The starting design is a nanobody that sits on a DUF4158 domain-containing protein from Salmonella enterica, holding it mainly through CDR2, with help from CDR3 and the framework. All structures and binding outcomes here are computed, not measured.

Target sequence: MDACDTAYPRLKSNITTYQLERWYTPTGEEQDFCSKSLRDGQYKLGFFLLLKTFQCLGYFVTTAYIPGSIINHIASTEALKAEPQQLVAYDSSRTRRHHIGLIRTFLNVKPFSAKGRMLMMQAMAACALTKN

Starting design: QVQLQESGGGLVQAGGSLRLSCAVSGITVSNSVLYWYRQAPGKQRELVAIIRRDGYTTYADSAKGRFTISRDNTKNTVYLQMDNLKPEDTAVYYCNALHRDIYYWGQGTQVTVSS

A model of the two together, with the target as the first chain:
Amino acid sequence: MDACDTAYPRLKSNITTYQLERWYTPTGEEQDFCSKSLRDGQYKLGFFLLLKTFQCLGYFVTTAYIPGSIINHIASTEALKAEPQQLVAYDSSRTRRHHIGLIRTFLNVKPFSAKGRMLMMQAMAACALTKN
Amino acid sequence: QVQLQESGGGLVQAGGSLRLSCAVSGITVSNSVLYWYRQAPGKQRELVAIIRRDGYTTYADSAKGRFTISRDNTKNTVYLQMDNLKPEDTAVYYCNALHRDIYYWGQGTQVTVSS
């Protein structure tokens, strides 16, 4: 048995419609940033998933760990398809690494480092709780 | 050690159904992301279905409406129900799990759909 089965922090498992709208809906400013920064739409869903979950968690996770309710909400809101093969490919892509840099610049935050986190983004504490 | 063991494959007539099972040990399916992949001869392995830790499922276009991924957390097992099977579904089907950033693979089970 894996001794660390419960070690991963994660997004809330019981996300309400109010929470999806409040915390996981890209703003007009975020949509404009995406349009100016991304050359095409191939990984646009991945970009928004990283952005909105980073704002809640204070660190980046792969899309594999993002609850499907958040994925479906953002895909629906942005009129994008949640193609599972594209999400899996995105998680190991060079494009994802590029998007992390873009998001840090947009939010004016320091890069995450091996020295640990500079600061948790605790202003988002209501949406990014470790949870059962 | 982590083990994933598929079963339930076999020969079936077109239009028929099969249920694949993947018995998992060493990690818990409730804390894992579970995938079904398939690989037909001479083709690249392709994703069929995902069940995420929160229970949400997604499907490749080729599987939508015909296949259902599910899990039983008490039996630590993940399933793929395949209905209305077609000859083009003939492949080796693999169970795959992501747990703590490590991917684990099963050995695969053969599904053959005859016309």
């Amino acid at each position: 048995m894996d001794a660390c089965d419960t070690a991963y922090p994660r997004l809330k498992s019981n996300i309400t419609t109010y929470q999806l709208e409040r915390w996981y809906t890209p703003t007009g400013e975020e949509q404009d940033f995406c349009s100016k920064s991304l050359r095409d739409g191939q990984y646009k869903l991945g970009f928004f998933l990283l952005l909105k979950t980073f704002q809640c968690l204070g660190y980046f996770v792969t899309t594999a760990y993002i609850p499907g309710s958040i994925i479906n909400h953002i895909a629906s809101t942005e009129a994008l398809k949640a193609e599972p093969q594209q999400l899996v490919a995105y998680d190991s892509s060079r494009t994802r690494r590029h998007h992390i840099g873009l998001i840090r610049t947009f939010l004016n935050v320091k890069p995450f480092s091996a020295k640990g986190r500079m600061l948790m983004m605790q202003a988002m504490a209501a949406c990014a709780l470790t949870k059962n | 050690q982590v083990q994933l063991q598929e079963s339930g494959g076999g020969l079936v007539q077109a239009g028929g159904s099969l249920r694949l099972s993947c018995a998992v040990s060493g990690i818990t399916v409730s804390n894992s992301v579970l995938y079904w992949y398939r690989q037909a001869p001479g083709k690249q392995r392709e994703l069929v279905a995902i069940i995420r830790r929160d229970g949400y499922t997604t499907y490749a276009d080729s599987a939508k409406g015909r296949f259902t991924i599910s899990r039983d957390n008490t039996k630590n097992t993940v399933y793929l129900q395949m209905d209305n099977l077609k000859p083009e579904d003939t492949a080796v089907y693999y169970c795959n799990a992501l747990h703590r950033d490590i991917y684990y693979w099963g050995q695969g089970t053969q599904v053959t759909v005859s016309s």

Numbering runs sequentially along each chain, not by an antibody scheme. In CDR2, Arg52 hydrogen-bonds to the backbone of target Thr63 and Ala64 and rests against target Ile71. Binder Arg53 lies on target Tyr65, near target Arg10, while binder Asp54 and Tyr56 meet the target's Pro67–Gly68 stretch. Binder Leu47, Ile50 and Thr58 gather around target Pro84, and Leu98 and Asp101 of CDR3 engage target Tyr65. Each step makes substitutions in the parent sequence, meaning the best design so far.

Step 1. With p.Tyr56Pro and p.Thr58Asp, is the binder predicted to become less sticky toward the target?

Result: Yes, far less sticky, and the model cannot place it reliably. In the parent sequence, these CDR2 residues rest against target Gly68 and Pro84, respectively. Proline may distort the backbone, or aspartate may put a charge against a nonpolar ring, but the pair cannot be separated. Both are discarded.

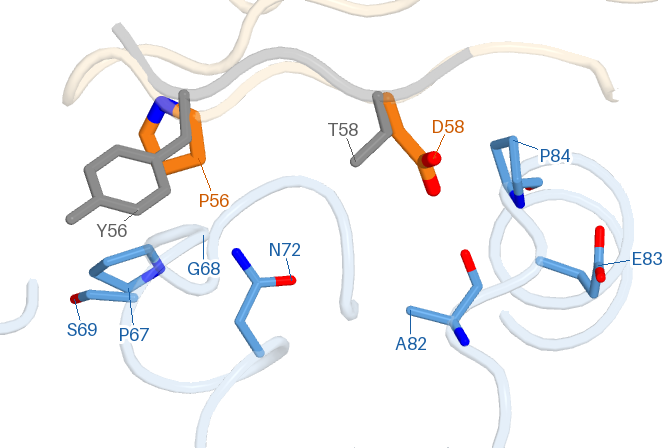
Substitutions p.Tyr56Pro and p.Thr58Asp, overlaid on the parent's pose near target Gly68 and Pro84, with old side chains gray, new ones orange and target residues blue. Here and below, any dashes link polar atoms that lie close in one sampled model; the text goes by what most predictions agree on, which may be fewer bonds.

Step 2. What happens to predicted affinity when p.Tyr56Val is introduced?

Result: It holds about steady. Valine leans on target Gly68 just as tyrosine does, suggesting that this contact needs no aromatic ring. The parent sequence stays.

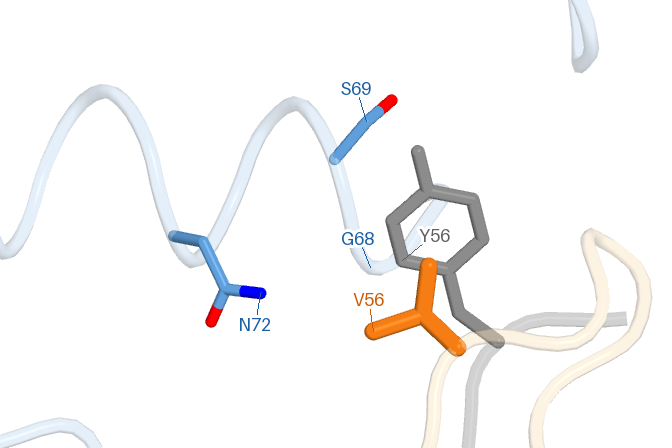
Substitution p.Tyr56Val beside target Gly68, Ser69 and Asn72.

Step 3. Keep or toss p.Arg53Tyr, going by predicted binding?

Result: Keep; modelled binding improves. Arginine at this CDR2 position holds a positive charge near target Arg10. Tyrosine instead nestles against both Arg10 and Tyr65 of the target and hydrogen-bonds to the Tyr65 backbone. Binder Asn31 also gains a hydrogen bond to target Arg10. Relief of charge repulsion is a likely contributor, and this variant becomes the parent sequence.

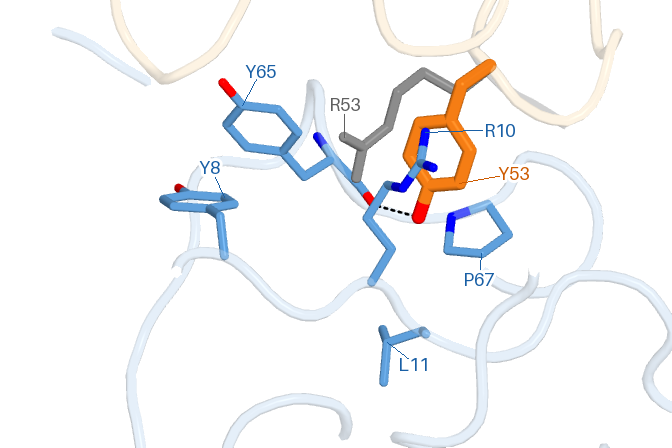
Substitution p.Arg53Tyr among target Arg10, Leu11 and Tyr65.

Step 4. Does p.Asp54Ser bring about stronger predicted binding than the parent sequence has?

Result: No, it weakens greatly, and no dependable pose emerges. Binder Asp54 lies against target Pro67 and hydrogen-bonds to the backbone of target Gly68, at the start of a helix. A carboxylate suits the exposed backbone amides at such places, and the shorter, neutral serine probably cannot stand in for it. Asp54 stays.

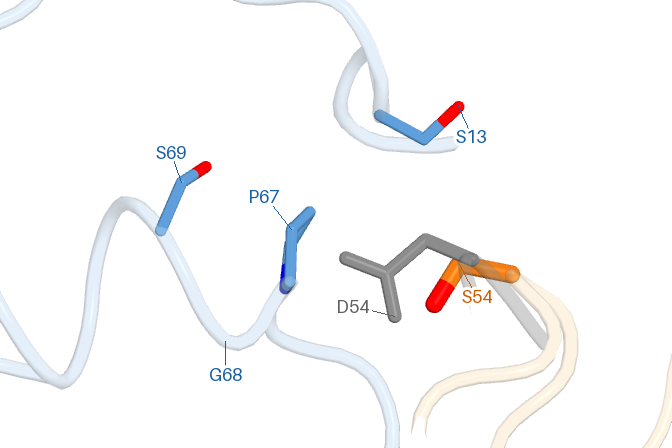
Substitution p.Asp54Ser near target Ser13, Pro67 and Gly68.

Step 5. Are p.Tyr53Leu and p.Asp54Asn tolerated together without loss of predicted affinity?

Result: No, much of it is lost, and the binder's placement becomes uncertain. Leucine cannot offer the side-chain hydrogen bonding of tyrosine, which in the parent sits against target Arg10 and Tyr65. Asparagine keeps aspartate's shape but removes the charge beside target Gly68. Step 4 makes position 54 the likelier cause, without proving it. Neither is kept.

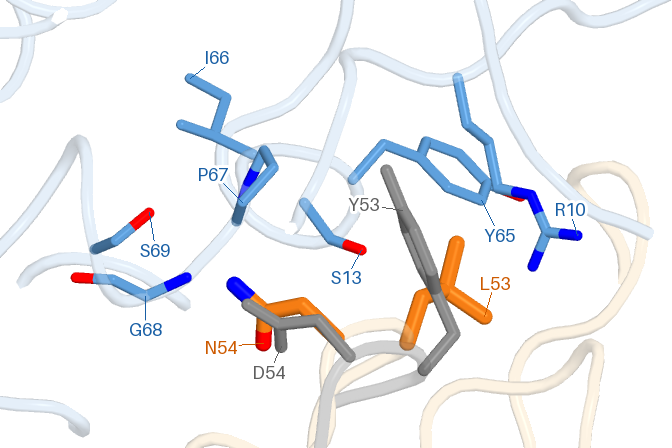
Substitutions p.Tyr53Leu and p.Asp54Asn, overlaid on the parent's pose near target Arg10, Tyr65 and Gly68.

Step 6. In the model, do p.Gly26Ala and p.Ser30Ala tighten or loosen the complex?

Result: Neither; the modelled complex is about as tight as before. These CDR1 residues only graze target Met1 and Arg10, respectively, and the alanines make no lasting contact. Both positions appear peripheral, and the parent sequence stays.

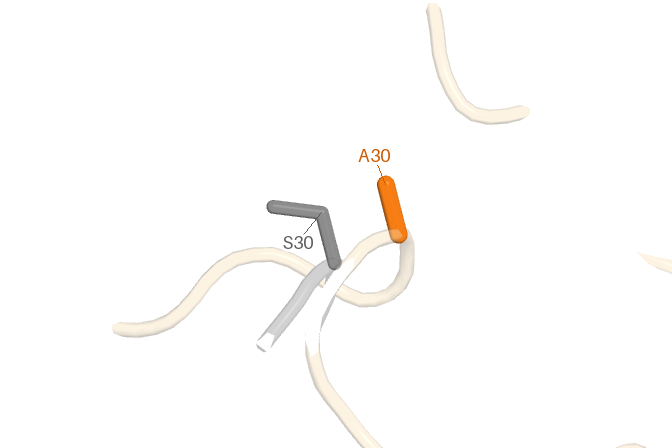
Substitution p.Ser30Ala, with no target residue near enough to draw.

Step 7. Do p.Tyr35Phe and p.Thr58Ala make the binder less sticky in the model?

Result: No, it is predicted to become stickier. Each substitution removes a hydroxyl near nonpolar target residues: position 35 in CDR1 still brushes Ala64 and Val88, and position 58 still rests on Pro84. The backbone of binder Leu47 gains a hydrogen bond to target Gln85, and binder Tyr53 gains one to the backbone of target Leu11, while binder Asn31 loses its bond to target Arg10. The binder may settle more snugly, though neither substitution can be credited alone. Both carry forward.

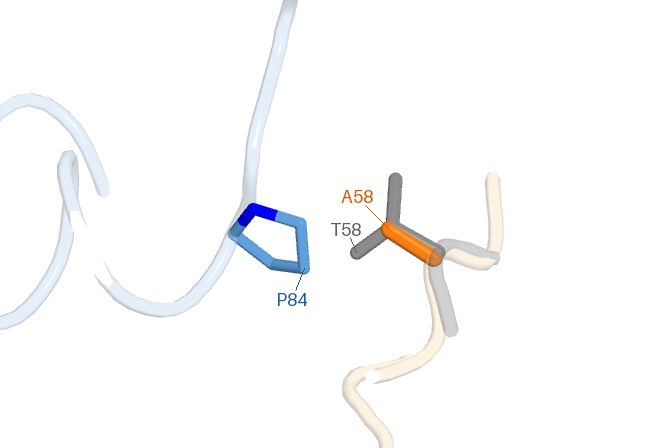
Substitution p.Thr58Ala beside target Pro84.

Step 8. How does predicted affinity respond to p.Arg52Leu with p.Asp54Glu?

Result: It falls sharply, leaving no trustworthy pose. Binder Arg52 hydrogen-bonds to the backbone of target Thr63, Ala64 and Ile66 and reaches target Ile71. Leucine lacks both its length and its polar tip. Glutamate preserves the charge at position 54 but extends it, perhaps beyond a good fit to target Gly68. Either could be responsible, and both are dropped.

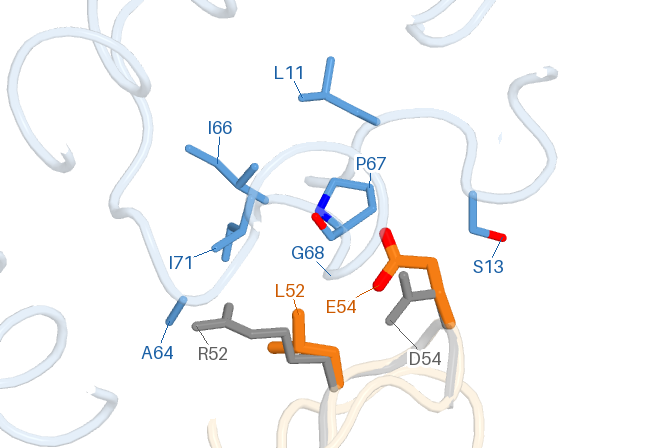
Substitutions p.Arg52Leu and p.Asp54Glu, overlaid on the parent's pose near target Ala64, Gly68 and Ile71.

Step 9. Keep or toss p.Arg52Gln with p.Asp101Tyr?

Result: Toss; predicted binding worsens greatly, and the model finds no convincing placement. Glutamine is polar, but shorter than arginine and uncharged, so it may not span the target's Thr63–Ile71 stretch. In CDR3, Asp101 bonds to target Tyr65 through its backbone, which a bulky tyrosine could displace. Their separate effects are unknown.

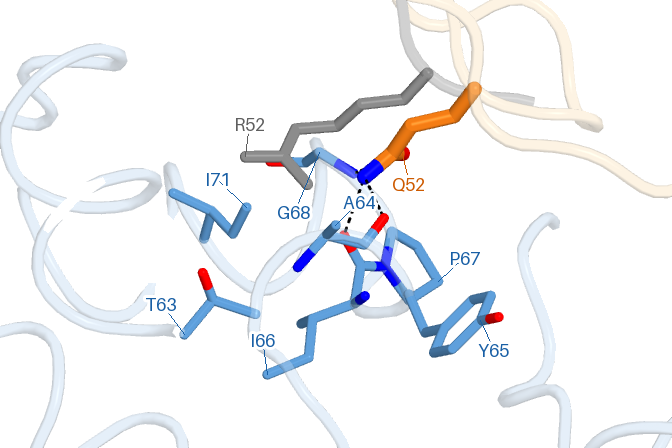
Substitution p.Arg52Gln near target Thr63, Ala64, Ile66 and Ile71.

Step 10. Do p.Arg52Ser and p.Tyr53Trp give stronger computed binding than the parent sequence?

Result: No, it is far weaker. Serine only skims target Ala64, giving up arginine's hydrogen bonds and its contact with target Ile71. Tryptophan keeps the bond to the target's Tyr65 backbone and spreads over Ser13, Pro67 and Asn132, but leaves Arg10 and Leu11. Binder Val33 and Leu98 gain contacts with target Ala64 and Thr62, while binder Tyr56 parts from target Asn72. The added contacts apparently cannot repay the losses, so the pair is dropped.

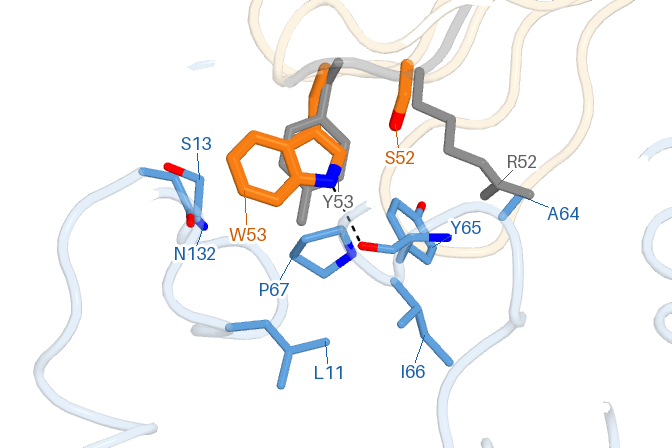
Substitutions p.Arg52Ser and p.Tyr53Trp near target Ser13, Ala64, Tyr65 and Pro67.

Step 11. Are p.Arg52Val and p.Tyr53Trp tolerated without loss of predicted affinity?

Result: No, the loss is large and the pose is unresolved. Valine is short and nonpolar, ill suited to arginine's reach along the target backbone, and tryptophan again adds bulk beside target Tyr65. Every variant lacking Arg52 has fared badly, which points to that residue, although it is never changed alone. The parent sequence stays.

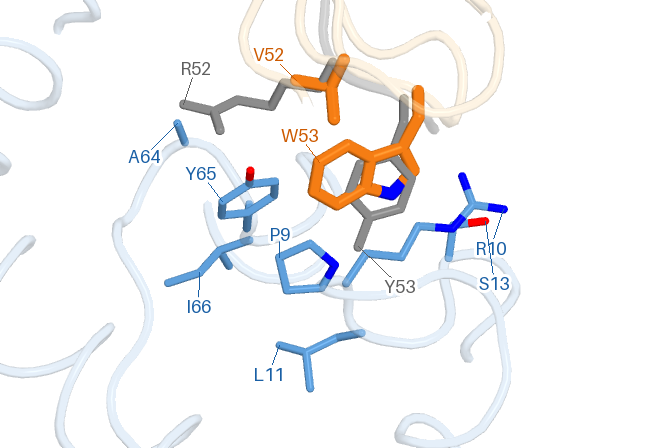
Substitutions p.Arg52Val and p.Tyr53Trp, overlaid on the parent's pose near target Arg10, Ala64 and Tyr65.

Step 12. In the current parent sequence, does p.Asp54Ser tighten or loosen the modelled complex?

Result: It loosens the modelled complex greatly, again with no reliable pose. Binder Asp54 now touches target Ser13 as well as Pro67 and still bonds to the Gly68 backbone. The substitutions from step 7 evidently do not make it dispensable, and it stays.

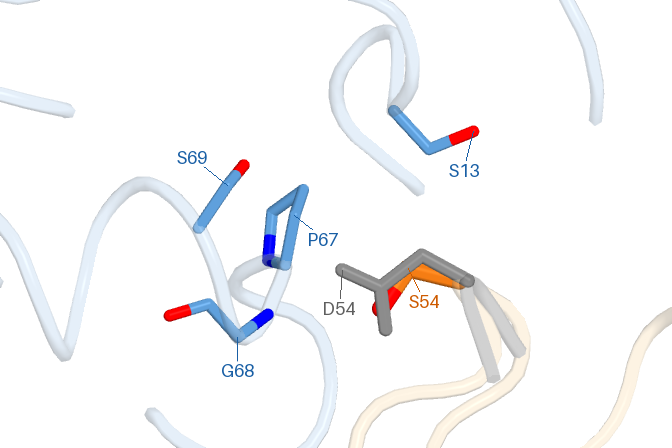
Substitution p.Asp54Ser, overlaid on the parent's pose near target Ser13, Pro67 and Gly68.

Step 13. With p.Asn31Arg and p.Phe35Tyr, is the binder expected to become less sticky?

Result: No, it is predicted to be about equally sticky. Position 31 in CDR1 trades a faint contact with target Arg10 for one with target Tyr8, and position 35 still brushes target Ala64 and Val88. Hydrogen bonds from binder Leu47, Tyr53 and Arg100 to target Gln85, Leu11 and Tyr65, respectively, disappear, so the contacts do not explain the even outcome. The parent sequence stays.

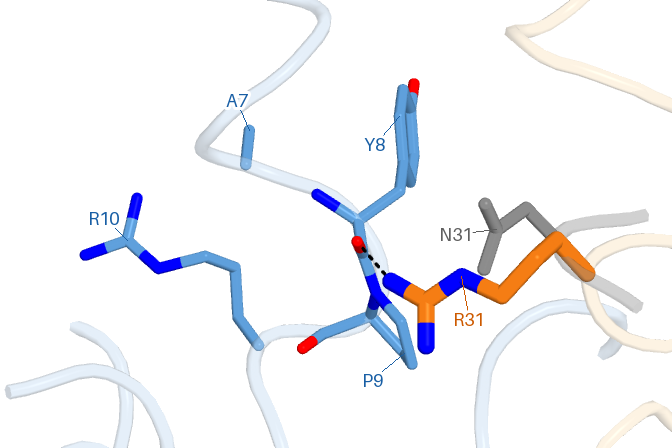
Substitution p.Asn31Arg near target Tyr8, Pro9 and Arg10.

Step 14. What happens to computed affinity when p.Tyr56Ser and p.Arg100Lys are introduced?

Result: It rises. Tyr56 leans on target Gly68 and Asn72, whereas the small serine hydrogen-bonds to the Gly68 backbone. In CDR3, Lys100 only grazes target Thr6 and Tyr65, without the backbone bond that Arg100 makes to Tyr65. Binder Val33 gains contact with target Ala64. Binder Arg52 moves against target Gly68 and loses its bonds to the target backbone, so its apparent value may lie in reach or charge more than in those bonds. Serine's new bond plausibly helps, but is not tested alone. Both substitutions carry forward.

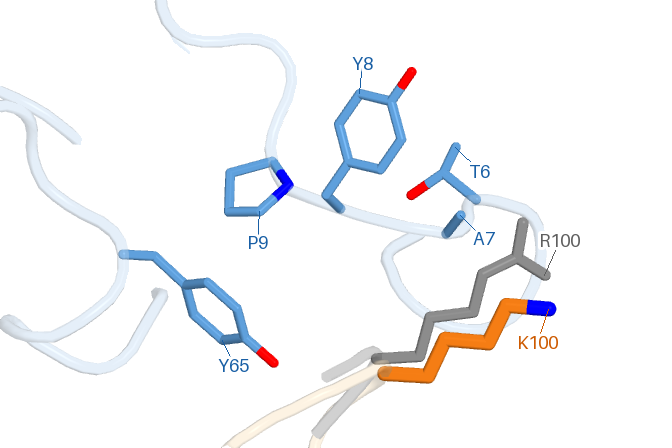
Substitution p.Arg100Lys near target Thr6, Tyr8 and Tyr65.

Step 15. Going by the model, keep or toss p.Tyr53Arg with p.Lys100Gln?

Result: Toss; predicted binding is much worse. Binder Tyr53 now lies against target Tyr8, Pro9 and Tyr65. Arginine retains only the Tyr65 contact and returns a positive charge to the vicinity of target Arg10. Binder Gln100 regains a backbone hydrogen bond to target Tyr65. Read with step 3, this suggests that repulsion at position 53 is the main cost.

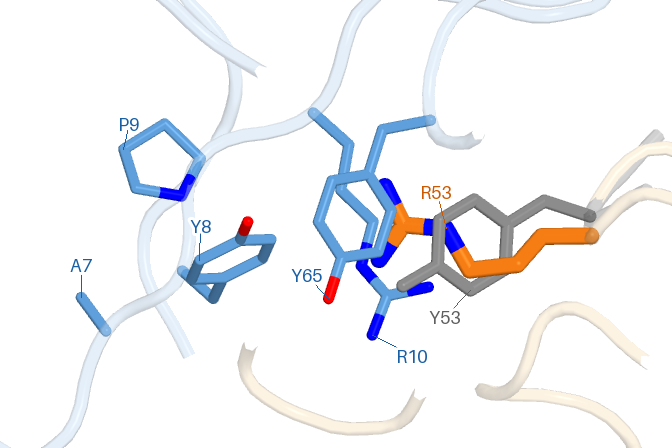
Substitution p.Tyr53Arg near target Tyr8, Arg10 and Tyr65.

Step 16. Do p.Asn31Phe and p.Tyr53Leu bring about stronger predicted binding than the parent sequence has?

Result: Yes, the model predicts stronger binding. Asn31 has no lasting target contact, whereas phenylalanine settles against target Thr6. Leucine gives up target Tyr8 and Pro9 but keeps a nonpolar contact with Tyr65. Binder Leu98 gains target Thr62, and binder Asp101 moves against target Tyr8 while losing a hydrogen bond to Tyr65. The credit cannot be divided, but leucine is evidently acceptable here, which further implicates p.Asp54Asn in step 5. Both are kept.

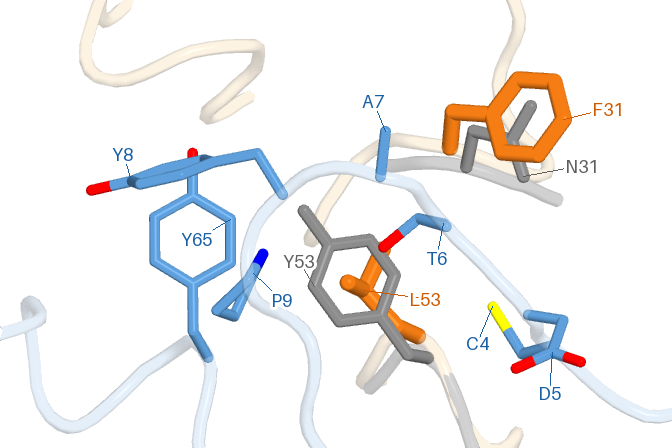
Substitutions p.Asn31Phe and p.Tyr53Leu near target Thr6, Tyr8 and Tyr65.

This variant is the best design overall, with a confidently modelled interface and far better predicted binding than the start. It carries p.Asn31Phe, p.Tyr35Phe, p.Arg53Leu, p.Tyr56Ser, p.Thr58Ala and p.Arg100Lys.

Final design: QVQLQESGGGLVQAGGSLRLSCAVSGITVSFSVLFWYRQAPGKQRELVAIIRLDGSTAYADSAKGRFTISRDNTKNTVYLQMDNLKPEDTAVYYCNALHKDIYYWGQGTQVTVSS

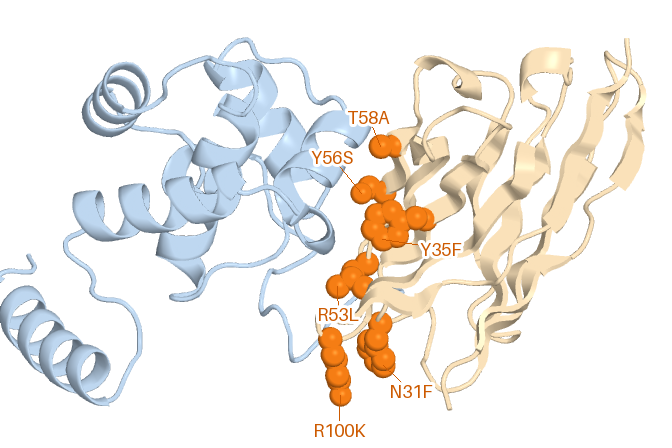
The whole final complex, with the target pale blue, the binder pale orange and side chains that differ from the start as orange spheres.

For this target, the predictions favor a binder anchored by CDR2 on the stretch from Ala64 to Ile71. The best-supported requirement is aspartate at binder position 54, against target Pro67 and bonded to the Gly68 backbone. The long Arg52, reaching target Ile71, also appears important, though that evidence comes from paired substitutions. Position 53 suits an uncharged residue such as tyrosine or leucine against target Tyr65. Position 56 needs no ring, and a serine there can bond to target Gly68.

Around this core, the predictions favor nonpolar contacts: binder Phe31 on target Thr6, Val33 and Phe35 on target Ala64, Leu47 and Ala58 on target Pro84, and Leu98 on target Thr62 and Tyr65. Binder Lys100 and Asp101 hold target Tyr65 through their backbones, and Asp101 also bonds to target Tyr8. The predictions argue against replacing Asp54, shortening Arg52, putting a positive charge at position 53 near target Arg10, or combining proline at 56 with aspartate at 58.